The target is Barstar (barnase inhibitor) from Streptomyces.

Target sequence: MMKPLHSEIDAWARSFTGKLDYLDFASSRLSLPDWLAVARLFRPSFVEVSGCVLWDRVYEPKNFQAWYTELDGAATAIESVLNRARLWQFIDIDGEEDEKAINALAGDIAFFWRKSLEADFPEKEFEVSIIDIGDGPEVGFIVRRPQEYSPHVSP

Starting minibinder: SETLEEIVARQKRNVEAAIKAMEKVAGEKFYENEEEIEEIFRDHLEAVAYEKMTLKKARRKLGKGVRKILIKLGKEGQLDMVLVKLED

Predicted structure:
């Protein structure tokens, strides 16, 4: 038997005489637009802009240009700042079970993002990671590059 | 491990930086909405100083509040400019 996703799903399913599962739980709550929005999080669009690979959702031209200027066009640094799906922004988390469940969800999203990036950009390597700076899990990625040419830095 | 005084001081510095980032992002809309903006940051510092909730929960609430305001101002696309200032 597979490990449960969340105790609320099990509790809901037990309120019925039949054998219901996570898909029945989701079906009872989600409309088609809800399904499409969630699917886009797991399998997003990516864009390539000025040497960066970006999650489509975080590309806004003025914002990108501001970061491009601030970081002197350093693609990996720009990707590190922008390619961040802050799950805690969109998902309410309350208590220890939710903390564990949101981290498992982050793992699944990271897996899907890695496979998606590899499929969309087969000539590139990516580092997809889960980040938590104290607010909750974030999924992020960068393109792995051979050490970029670094001109001499004069203080 | 940080003391409460150290946590509050750090949160104040982060808030000051985030307010400046919001002003840069929102331009004139910042001043048109100044009371609402000041209130979410003031409420955050109060929540941290008086331990009304955990620091993690307070930071999540503030970050969601910032996003809500930026959506209202049509500036959600620059959310990262503000949120990075709230990070340690």

All structures and outcomes here are computed predictions, not laboratory measurements.

The binder's loop residue E87 forms salt bridges with target R84 and R86, rests on I133 and sits near the like-charged E138. What does E87L do?

The predicted effect is negative, so the starting design remains the incumbent, the best so far. Leucine keeps the I133 contact but gives up the salt bridges, which probably matter more than any repulsion from E138.

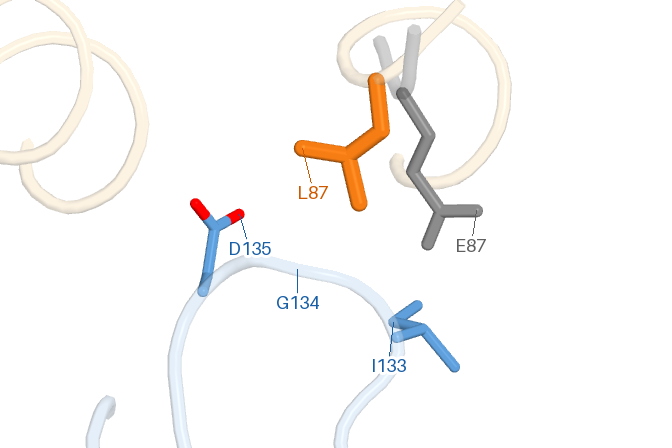
E87L beside target I133, G134 and D135, with the old binder laid onto the new pose, the old side chain gray, the new one orange and target residues blue. Dashes in these pictures mark polar contacts in a single prediction; a bond that most other predictions lack is treated as absent in the text.

L83, in the binder's helix 4, lies against target R86. How does L83F fare?

It ranks far worse. The variant cannot be placed reliably on the target, so there are no new contacts to interpret. A rigid aromatic ring may be too bulky for this spot.

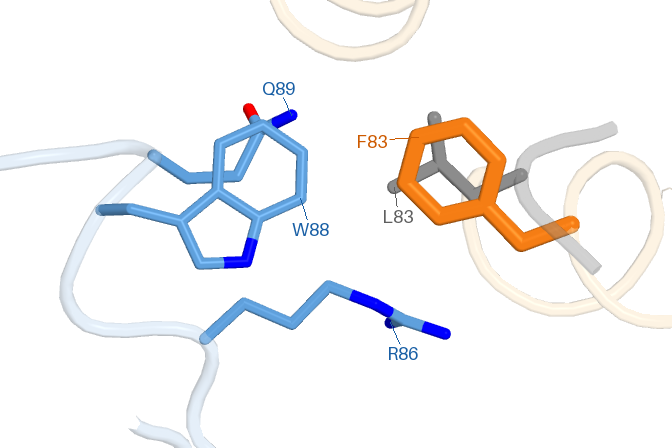
L83F laid onto the earlier design's pose, with target R86, W88 and Q89.

In helix 3, binder K56 touches G134 and D135 in a target loop. What follows from K56R?

The swap is a predicted gain, and this variant becomes the incumbent. R56 forms salt bridges with target E99 and D132 and a hydrogen bond to the backbone of G134. The charge is unchanged, so the benefit likely comes from arginine's longer reach and its broad tip, which can engage several partners at once.

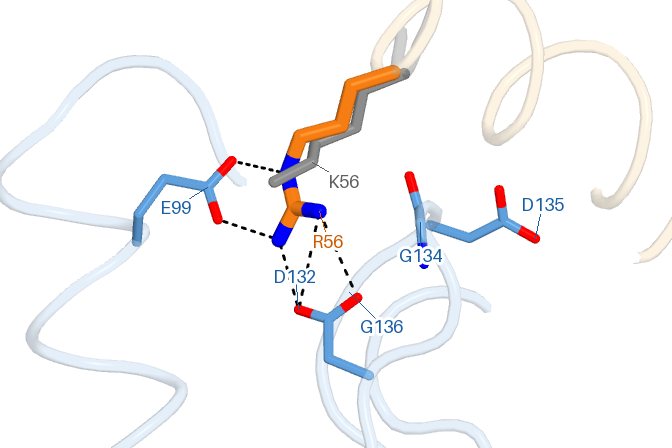
K56R with target E99, D132, G134 and D135.

Binder M81, in helix 4, leans on A66 and W67 of a target helix. Where does M81Q rank?

It ranks better and joins K56R in the incumbent. Glutamine stays against W67 and adds a hydrogen bond to target N63. The site seems to suit a side chain of about methionine's length with a polar end.

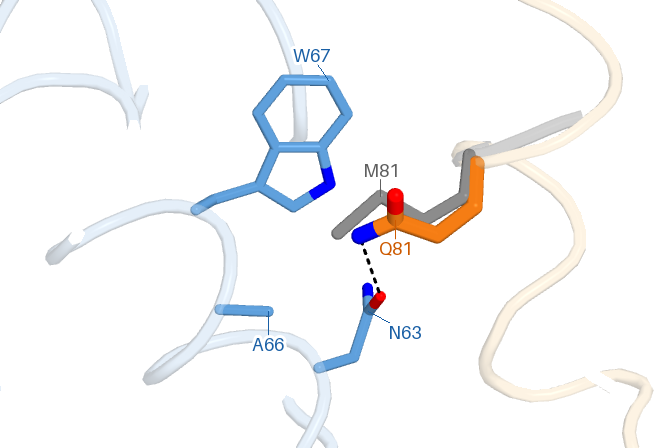
M81Q with target N63, A66 and W67.

K64, in the binder's helix 3, lies along target Q89 and makes a salt bridge with D92. What happens with K64I?

The predicted loss is large, and no dependable bound arrangement emerges. Isoleucine is short, branched and uncharged, so losing the pairing with D92 is a plausible cause.

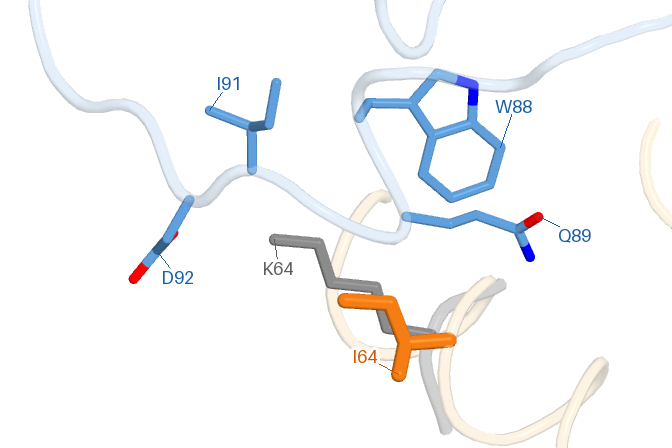
K64I with target W88, Q89, I91 and D92.

From helix 4, binder D80 hydrogen-bonds to target N63 and W67 and also rests against the tryptophan. How does D80R compare?

This variant ranks far worse, and its position on the target is uncertain. A long, positive hydrogen-bond donor presumably cannot stand in for a short acceptor, especially with target R84 and R86 nearby.

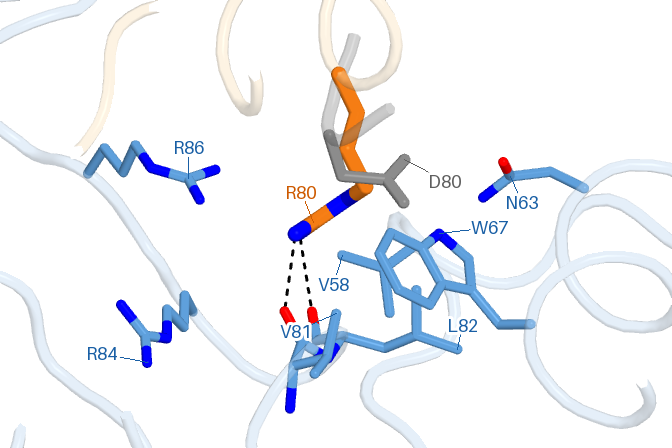
D80R with target N63, W67, R84 and R86.

Binder E87 still pairs with target R84 and R86 and touches I133. What is the effect of E87D?

It is predicted to impair binding. Aspartate holds on to R84 and I133 but loses R86, and elsewhere binder R56 loses contact with target G134. Together with E87L, this suggests that the position needs both the charge and the length of glutamate.

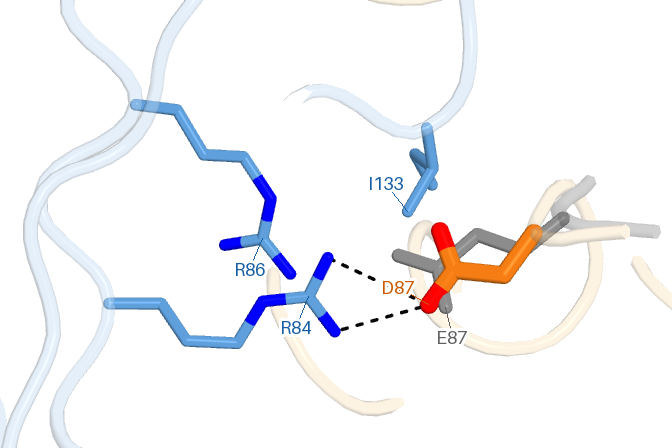
E87D with target R84, R86 and I133.

The incumbent's Q81 hydrogen-bonds to target N63 while lying against W67. How does Q81T do?

It ranks worse. Threonine hydrogen-bonds to both N63 and W67, but neither it nor binder D80 now packs against the tryptophan. Polar contacts apparently do not make up for covering less of the ring.

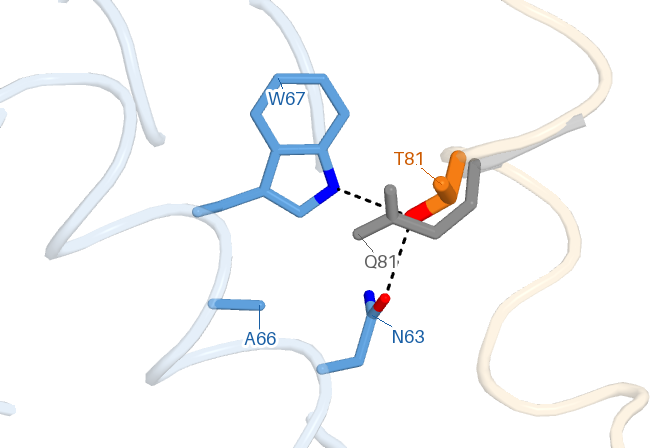
Q81T with target N63, A66 and W67.

R59, in the binder's helix 3, sits against target D135 and forms a salt bridge with it. What comes of R59Q?

The predicted effect is strongly negative, and the modelled complex is too uncertain to read. Glutamine cannot form the salt bridge, which may contribute, though that need not explain the size of the drop.

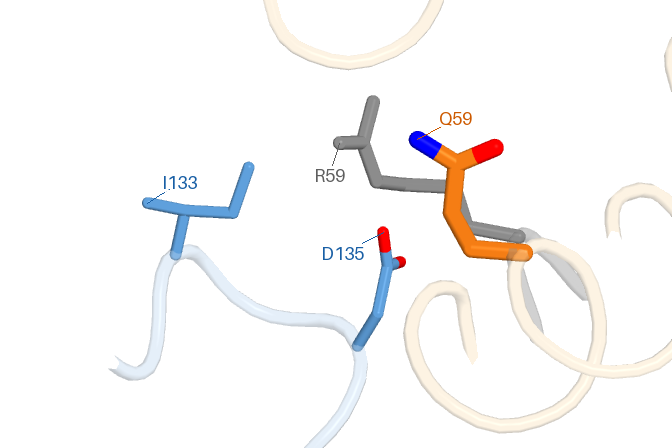
R59Q with target I133 and D135.

In the loop before helix 4, binder Q78 contacts target N63. Where does Q78T land?

It ranks about the same, and the incumbent keeps Q78. Threonine only grazes N63, so glutamine's contact there probably adds little.

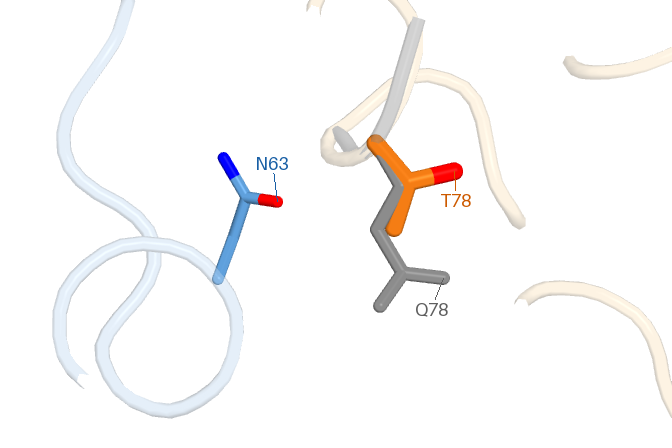
Q78T with target N63.

Binder R56 pairs with target E99 and D132 and hydrogen-bonds to the G134 backbone. What does R56K bring?

It brings a predicted loss. Lysine goes back to merely touching target G134 and D135. The reversal supports the idea that arginine's geometry matters here beyond its charge, even with Q81 in place.

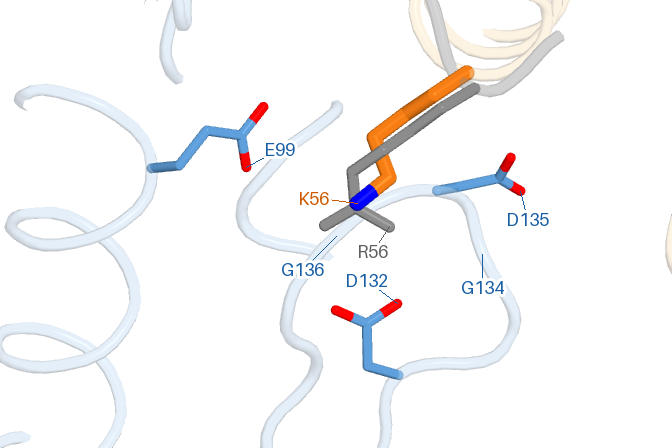
R56K with target E99, D132, G134 and D135.

R67, in the binder's helix 3, lies across target Q89 and F90, close to the target's similarly charged R57. How does R67T rank?

It ranks worse. Threonine hydrogen-bonds to Q89, but the packing on Q89 and F90 disappears. So do binder G63's backbone bond to Q89 and binder E76's salt bridge with R57. The long side chain seems to help seat this region, outweighing the repulsion.

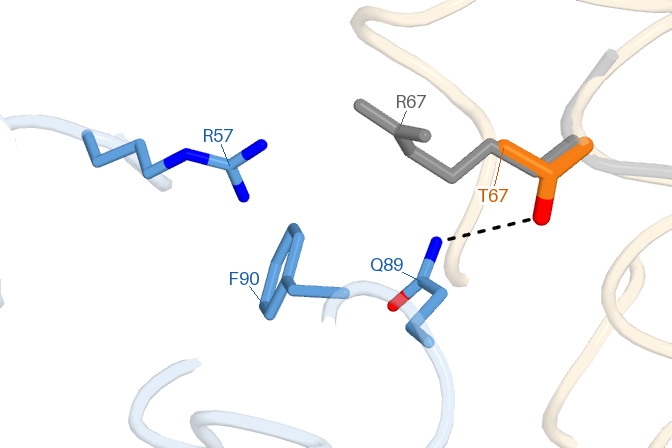
R67T with target R57, Q89 and F90.

The binder's loop residue E76 makes a salt bridge with target R57. What happens when it is swapped in E76W?

The predicted effect is negative. Tryptophan settles against target R57 and F90, but this added packing appears to be worth less than the charge pair it replaces.

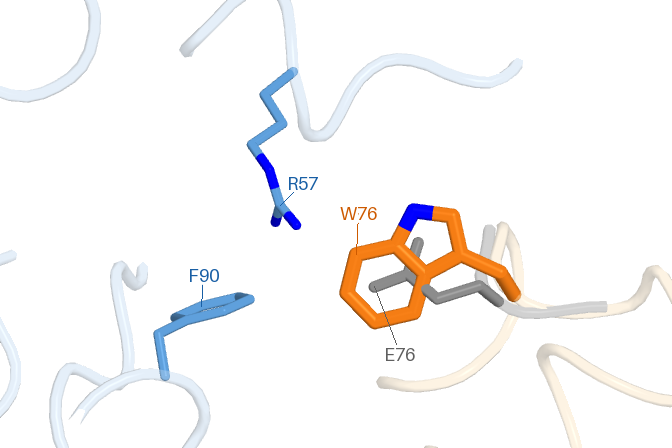
E76W with target R57 and F90.

Binder Q81 combines a hydrogen bond to target N63 with contact against W67. What about Q81Y?

The result is a large predicted loss. Tyrosine touches W67 but makes no bond to N63. Binder G77 and D80 also lose their bonds to N63, and E76 parts from target R57. New salt bridges, from binder D80 to target R86 and binder K85 to target E70, do not compensate. The bulky ring probably shifts helix 4 and the loop before it.

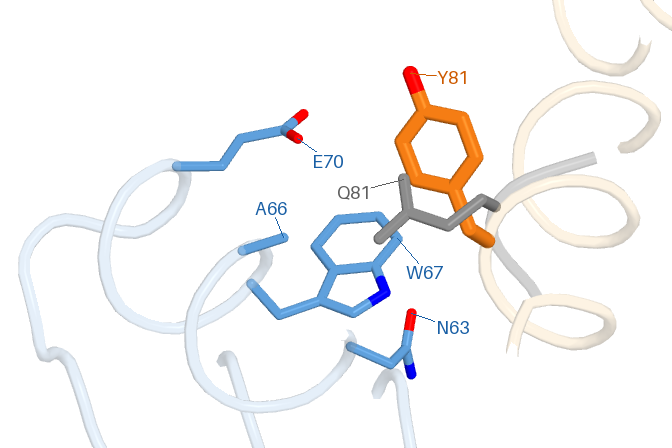
Q81Y with target N63, A66, W67 and E70.

G63, in the binder's helix 3, hydrogen-bonds to target Q89 through its backbone. How does G63L turn out?

It ranks far worse. Leucine keeps that bond and gains contact with target W88 and D135, while binder R67 comes off Q89. These contacts do not explain so large a drop. One possibility is that glycine lets the helix approach more closely than leucine allows.

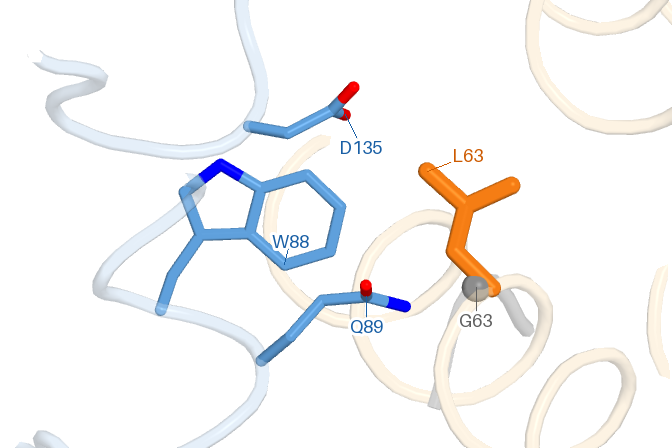
G63L with target W88, Q89 and D135.

Binder R59 remains paired with the negative charge of target D135. What does R59N do?

The swap is predicted to impair binding. Asparagine touches and hydrogen-bonds to D135, but the salt bridge is gone and binder E87 now lies near that same acid. Both amides tried here lose ground, suggesting that the positive charge matters. Why glutamine loses more is unclear.

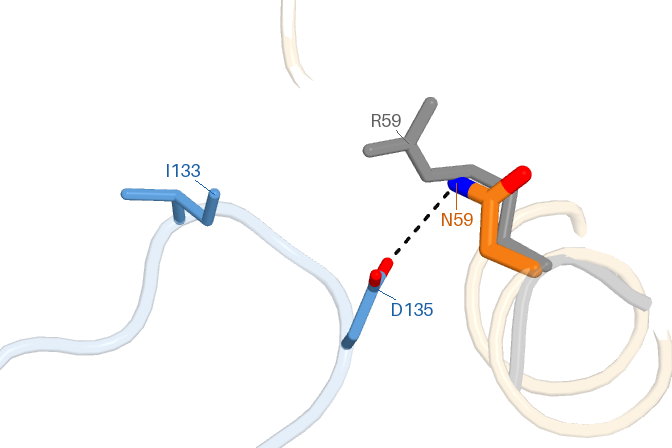
R59N with target I133 and D135.

Binder Q78 rests against target N63. How does Q78Y compare with the incumbent?

It is predicted to improve binding and is carried forward. Tyrosine contacts target E60 as well as N63, although a salt bridge between binder K57 and target D94 is lost. The broad ring likely covers surface that glutamine and threonine leave open.

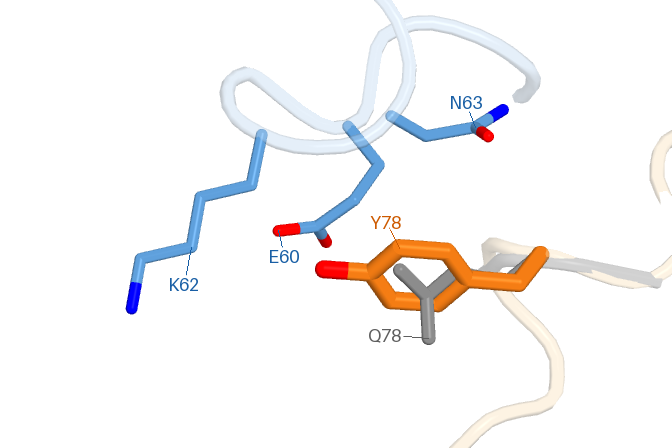
Q78Y with target E60, K62 and N63.

Binder Y78 now spans target E60 and N63. What is the effect of Y78S?

The variant ranks worse, so tyrosine stays. Serine hardly reaches N63 and misses E60, and the return of binder K57's salt bridge to target D94 does not offset this. That fits the ring's coverage being the source of tyrosine's advantage.

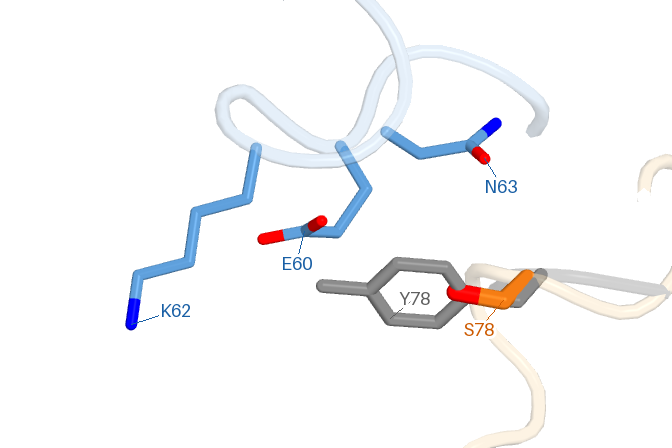
Y78S with target E60, K62 and N63.

The best design overall carries K56R/Q78Y/M81Q. It ranks far better than the start, and its interface is predicted with confidence.

Final sequence: SETLEEIVARQKRNVEAAIKAMEKVAGEKFYENEEEIEEIFRDHLEAVAYEKMTLRKARRKLGKGVRKILIKLGKEGYLDQVLVKLED

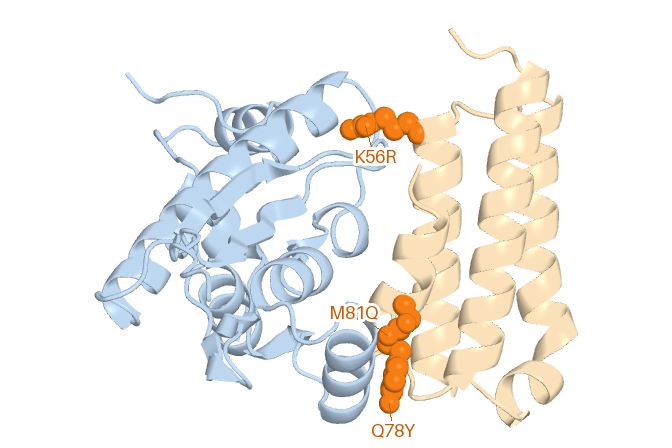
The whole final complex, with the target pale blue, the binder pale orange and the side chains that differ from the start as orange spheres.

Along the binder's helix 3, the predictions favor long, positive side chains facing the target's acids. That means arginine at 56 for E99 and D132, arginine at 59 for D135, and lysine at 64 for D92. Binder R60 also reaches target E99, W88, I93 and D135, though no variant tests it. In the same helix, glycine is preferred to leucine at 63, and arginine at 67 covers target Q89 and F90 despite a like charge nearby.

In and around helix 4, the predictions favor glutamate at binder position 76 for target R57, and at 87 for target R84 and R86. The target's patch around N63 and W67 is best met by a tyrosine ring at 78, a short acceptor such as aspartate at 80, and a glutamine at 81 that both packs and hydrogen-bonds.

The swaps to avoid are those that remove these charge pairs, shorten the side chains that make them, reverse the charge at 80, or add bulk at binder positions 63, 81 or 83. Added nonpolar contact gives a predicted gain only at 78, where the ring replaces a side chain with no hydrogen bond or salt bridge of its own to the target.